Our target was a DUF3253 domain-containing protein from Sphingomonadaceae.

Target sequence: MTDAKAAILSLLAQRAPDATICPSEVARTIAADWRAEMPVVHAAIDALVGDGLVRLSWKGRPMATRSGPYRIGHPIDR

Starting minibinder: SVKNALLQLEQDFEDVVSVADLKESVQQAIQQVQSESPEVAKELQKVLNILKKHSGEKAQDKAWKQLKKIIKNNQ

Backbone model:
């Protein structure tokens, strides 16, 4: 699998349009040892943010730069 | 070491693990640092108390802010 990116996008597609997921949810989907997968998941999320394919938030507020805990959602550009 | 314990806690908060998992992580960190720095252990008890007092993202956010102060003070 490549595919933390694919897992992220698939999980978001399965959820309501305004839903968010957390990084550990993604890791648990793709690996039994999800903690070991966390660096790959964070890197994949950063790439998807750079590509405009996901948006980060915390406590319902958009997050421009990833720092600390975060949630992943659909891009706001609709 | 104190730095290693704090780094692991920082990672758990960035992974957005459950409040229950974070409580366990903070408890383990307190035990890990107690002999080397009882002062840091006491400050980490404040983090644990926040996680016990609040729930959900509020608990995580407040505990995260307290943890950042501890990390800054122990650089």
């Amino acid at each position: 699998m490549t595919d933390a990116k694919a897992a992220i996008l698939s999980l978001l597609a399965q959820r309501a349009p305004d839903a968010t997921i957390c990084p550990s949810e993604v890791a648990r989907t793709i690996a039994a040892d999800w903690r070991a997968e966390m660096p790959v998941v964070h890197a994949a999320i950063d790439a998807l943010v750079g590509d405009g394919l996901v948006r980060l938030s915390w406590k319902g507020r958009p997050m421009a730069t990833r720092s600390g805990p975060y949630r992943i959602g659909h891009p706001i550009d609709r | 070491s104190v730095k290693n314990a704090l780094l692991q806690l920082e990672q758990d908060f960035e992974d957005v693990v459950s409040v229950a998992d974070l409580k366990e992580s903070v408890q383990q960190a307190i035990q890990q640092v107690q002999s080397e720095s009882p002062e840091v252990a006491k400050e980490l008890q404040k983090v644990l108390n926040i996680l016990k007092k609040h729930s959900g993202e509020k608990a995580q956010d407040k505990a995260w802010k307290q943890l950042k102060k501890i990390i800054k003070n122990n650089q």

Every structure and binding effect here was predicted by computer rather than measured.

In the first trial we assessed Q60→V, and the binder was predicted to outperform its parent. On binder helix 4, glutamine had rested against target W58; valine reached P69 too, probably a better hydrophobic match for those rings. Meanwhile, binder V16 shifted toward target W34. We kept the substitution.

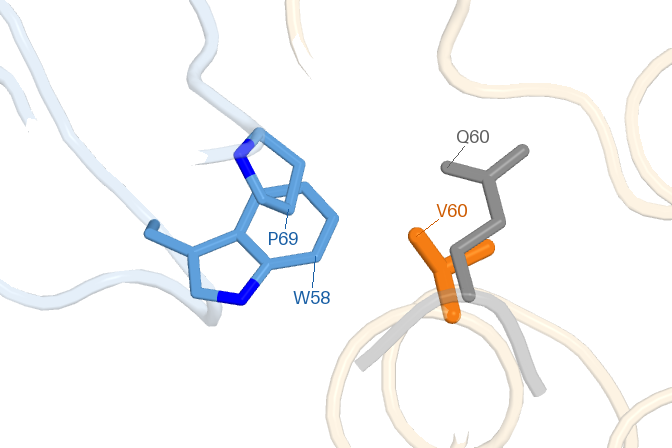
Q60→V beside target W58 and P69, with the old side chain gray, the new one orange and target residues blue, as in all close-ups. Dashes in these pictures mark polar contacts in a single prediction; the text counts only contacts that most of the models share.

With E14→F, engagement with the target was expected to be severely impaired. Both side chains lay against target G68 from binder helix 1, so the contacts did not explain it, though the ring may have been too bulky. The parent stayed.

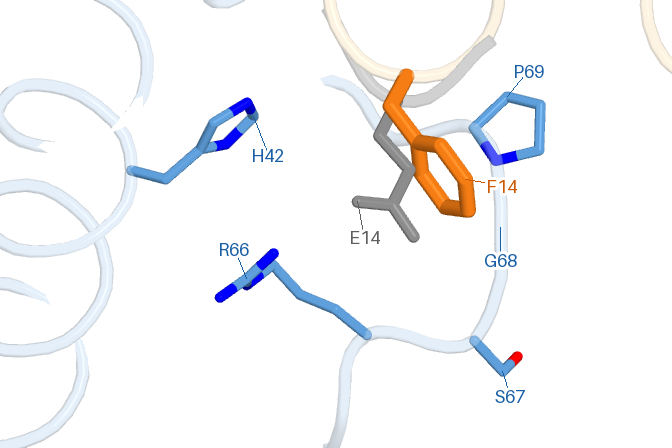
E14→F near target H42, R66, G68 and P69.

The D12→N + E57→Q + V60→R variant, modelled with the target, seemed a far weaker binder and was dropped. It had no reliable placement. In the parent, D12 and E57 had formed salt bridges with target R35 and R71. Neutralizing them while adding an arginine plausibly clashed with this basic surface, but no substitution could be singled out.

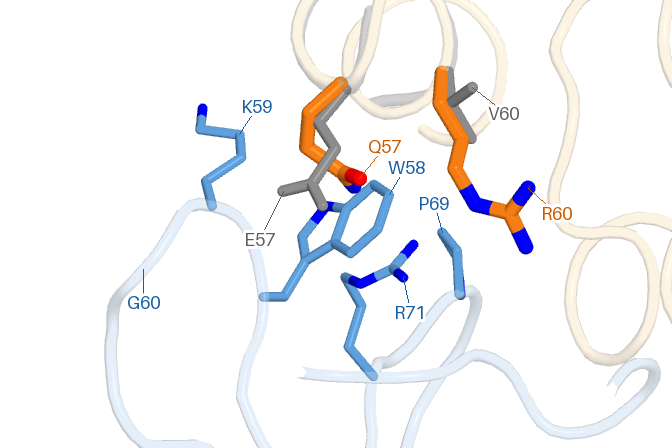
E57→Q + V60→R, laid onto the parent's pose, near target W58, K59, P69 and R71.

We next assessed V16→T, which greatly outperformed the parent in the prediction. In the loop after binder helix 1, threonine preserved valine's contact with target W34 and added a hydrogen bond to S24. A hydroxyl on a similarly shaped side chain likely supplied the gain. Elsewhere, binder E14 paired with target R66, while D12 let go of R35. This became the parent.

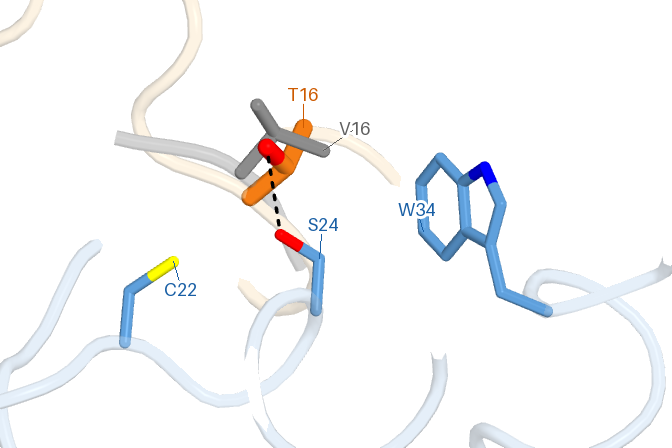
V16→T among target C22, S24 and W34.

When the binder took on V17→T + K58→E + Q66→L, its predicted engagement was enhanced. Loop residue T17 stayed against target C22 and W58 and added a hydrogen bond to R71. On helix 4, E58 formed a salt bridge with target K59, where lysine had found no steady partner; position 66 had none before or after. Binder D12 recovered its bridge, and E57 lost its own. The new polar contacts may have shared the credit, and all three substitutions went forward.

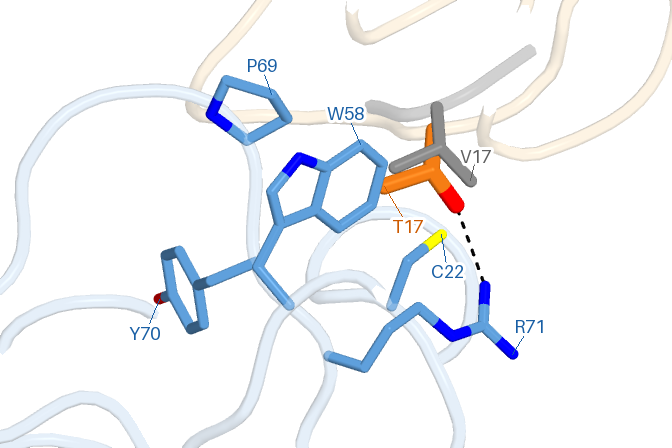
V17→T near target C22, W58 and R71.

In the model, the D15→Y variant looked like a weaker binder. At the end of binder helix 1, tyrosine retained the backbone hydrogen bond to target S24 and lay against W34, M38 and H42, but gave up aspartate's hydrogen bond to H42. Extra surface apparently could not replace that small, charged partner, and D15 stayed.

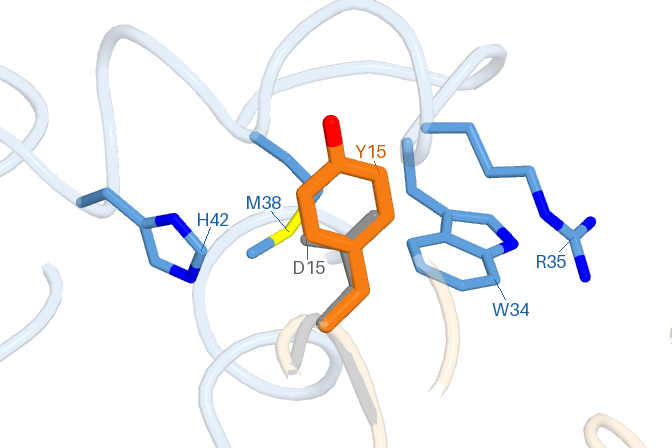
D15→Y beside target W34, R35, M38 and H42.

We then tried F13→K, which was predicted to fall far short of the parent and yielded no trustworthy complex. Phenylalanine had only grazed target G68 and P69, so lost contacts explained little. Perhaps it supported the binder's own fold, or the basic target repelled lysine. We retained F13.

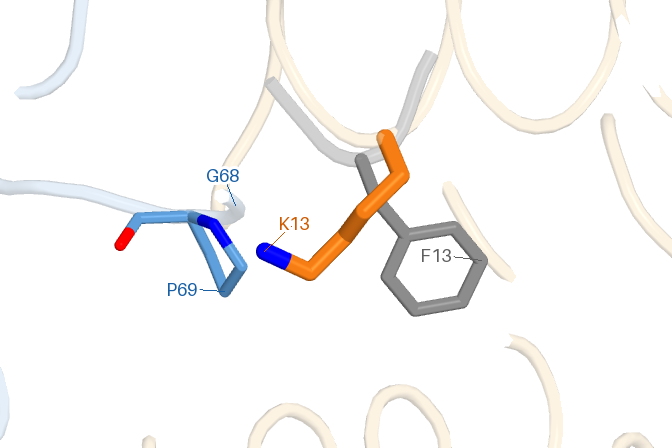
F13→K, laid onto the parent's pose, near target G68 and P69.

With E14→L + E57→Y + D61→S, modelled engagement was badly impaired. Leucine still met target G68. Tyrosine leaned on target W58, K59 and R71 but lost the hydrogen bond to K59's backbone. Serine hydrogen-bonded to W58 and K59, yet K59's salt bridges to binder positions 58 and 61 both vanished. Lost negative charge was a plausible cause, and the set was discarded.

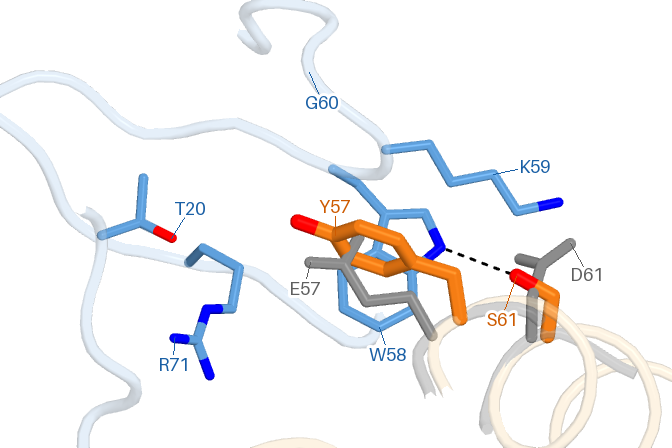
E57→Y + D61→S near target W58, K59 and R71.

The T17→M variant emerged from modelling as a much weaker binder. Methionine left target C22, W58 and R71 for W34 and R35, abandoning the hydrogen bond to R71, while neighboring T16 rearranged its bonding to target S24. The long side chain apparently did not fit threonine's site, so the parent stood.

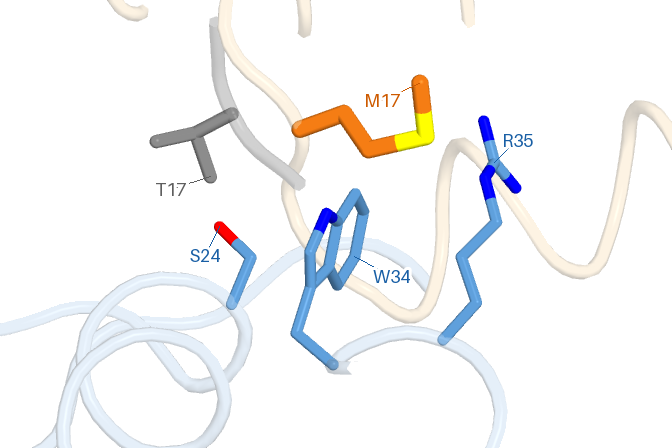
T17→M near target S24, W34 and R35, with the old binder laid onto the new pose.

We assessed E14→S, and its predicted performance matched the parent's. Glutamate had rested on target G68, whereas serine merely brushed P23, H42, G68 and Y70. This suggested that neither glutamate's charge nor its length mattered much here. We did not adopt it.

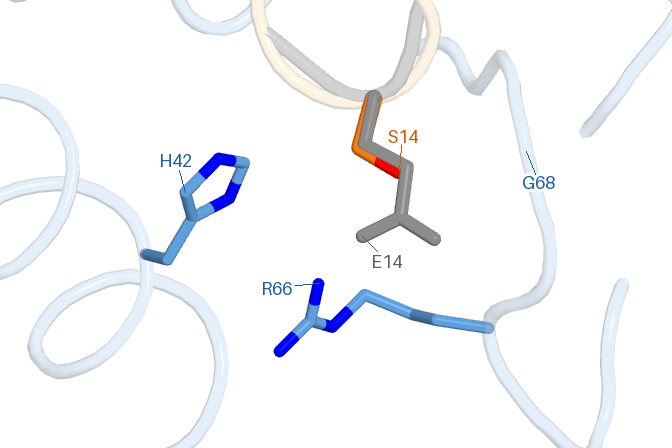
E14→S near target H42, R66 and G68.

Given D61→A, the binder was expected to engage less well. Alanine still touched target W58 and K59, but lost the hydrogen bond to the former and the salt bridge to the latter; binder E58's bridge went too. The carboxylate seemed to organize this patch, and we left it in place.

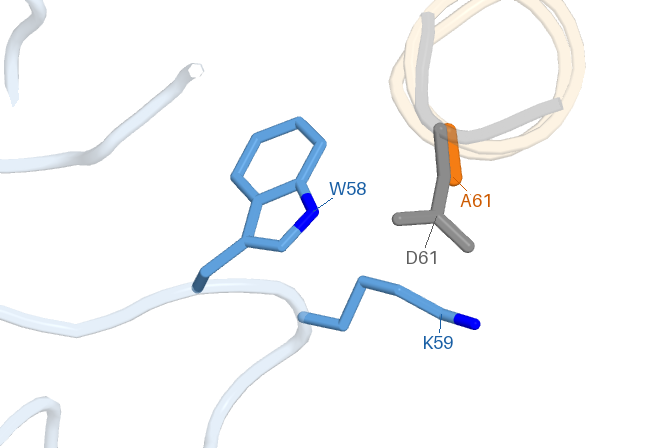
D61→A beside target W58 and K59.

The modelled E14→I + E57→D variant appeared to be a stronger binder. Isoleucine lay against target G68, as glutamate had. The shorter aspartate gave up contact with target K59 but stayed on W58 and restored the salt bridge to R71. That bridge was an attractive explanation, although neither substitution was tested alone. The pair entered the parent.

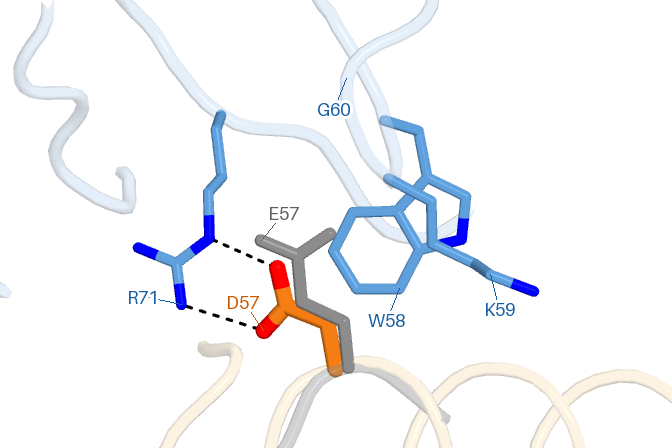
E57→D near target W58, K59 and R71.

Next came W64→Q, predicted to underperform the parent. From binder helix 4, tryptophan had covered target G68 and P69, while glutamine reached only P69. A broad ring probably suited this exposed stretch of loop better, so W64 remained.

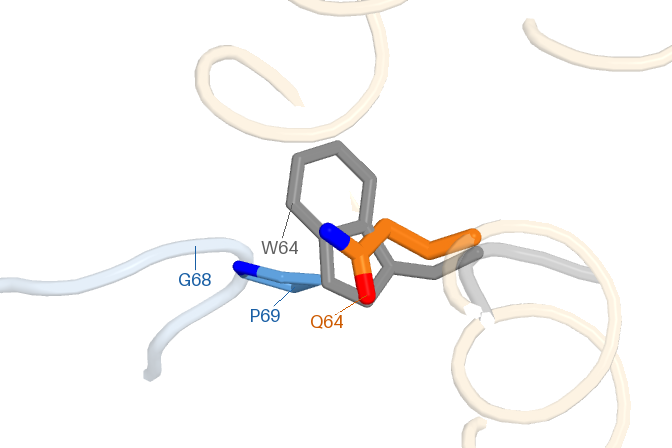
W64→Q beside target G68 and P69.

On taking D15→N + D57→S + D61→N, the binder suffered a large drop in predicted engagement. The asparagines preserved the hydrogen bonds to target S24, H42 and W58, and binder S25 gained one to R35. However, position 57 lost its salt bridge to target R71, and position 61 its bridge to K59. Hydrogen bonding evidently did not make up for charge, and we rejected the set.

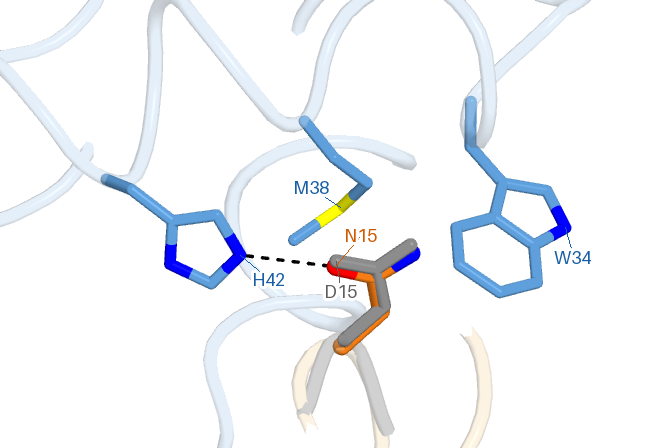
D15→N near target W34, M38 and H42.

The I14→M + E58→D + V60→W variant seemed, in the model, a weaker binder. Methionine lost target G68, aspartate lost the bridge to K59, and tryptophan met the same W58 and P69 as valine. Binder D15's backbone bond to target S24 and T17's bond to R71 also disappeared. Added bulk may have nudged the loop, but the causes were inseparable, and the parent was unchanged.

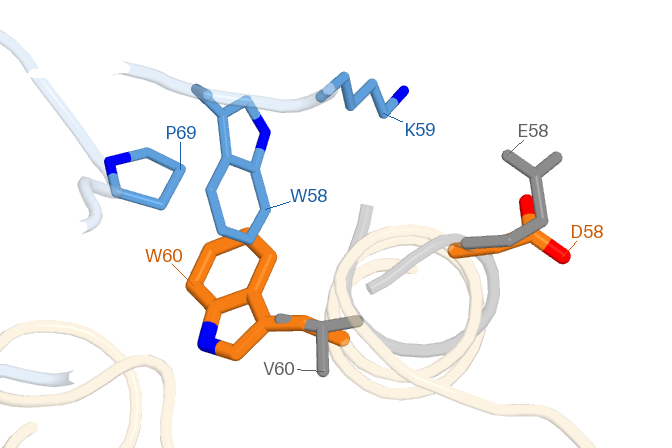
V60→W + E58→D near target W58, K59 and P69.

We assessed D12→V + F13→E + I14→M, and the prediction placed it far below the parent. Valine forfeited the salt bridge to target R35, glutamate settled against P69, and methionine stayed on G68. Binder T17 traded its hydrogen bond to target R71 for one to Y70's backbone, and E58 lost K59. Removing F13 may again have contributed. This set was also discarded.

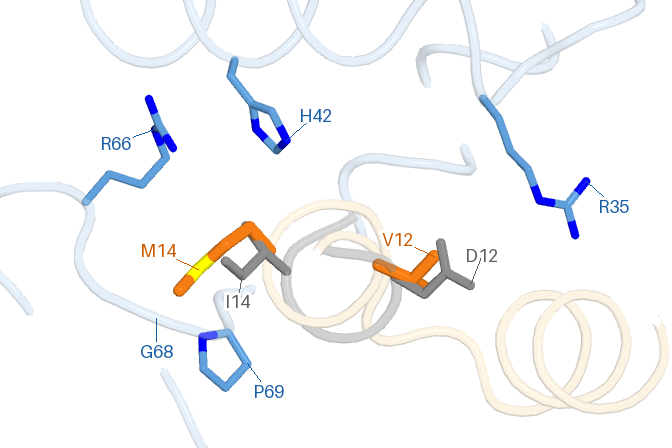
I14→M + D12→V near target R35, H42, G68 and P69.

The best design therefore carried E14→I + V16→T + V17→T + E57→D + K58→E + Q60→V + Q66→L. It had a confidently modelled interface and was predicted to bind far better than the start.

Final sequence: SVKNALLQLEQDFIDTTSVADLKESVQQAIQQVQSESPEVAKELQKVLNILKKHSGDEAVDKAWKLLKKIIKNNQ

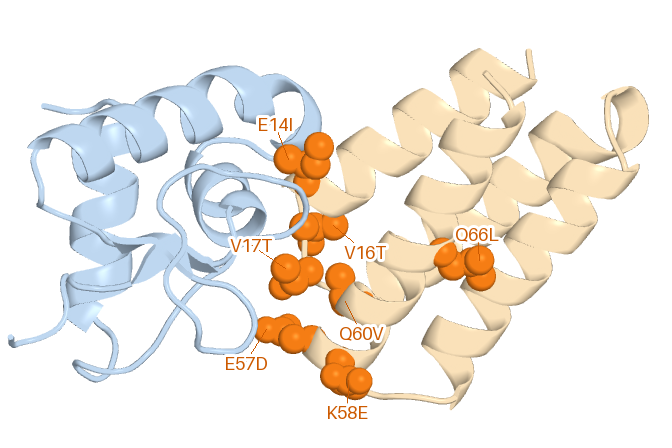
The final complex, with the target pale blue, the binder pale orange and side chains differing from the start as orange spheres.

So what did this target want? The predictions favored acids facing its basic residues: binder D57 opposite R71, E58 and D61 opposite K59, and D12 opposite R35. Binder D21 paired with R28, though it was never varied. They also favored compact polar residues in and beside the binder's loop, with D15 bonding to target H42 and S24, T16 to S24, and T17 to R71. Hydrophobic cover came from binder V60 over target W58 and P69, and W64 over G68 and P69. Binder position 14 accommodated glutamate, serine or, alongside D57, isoleucine, while F13 seemed worth keeping despite its slight contact. The predictions argued against bulky replacements at binder positions 15 and 17, phenylalanine at 14, added positive charge, and stripping the acids from helix 4.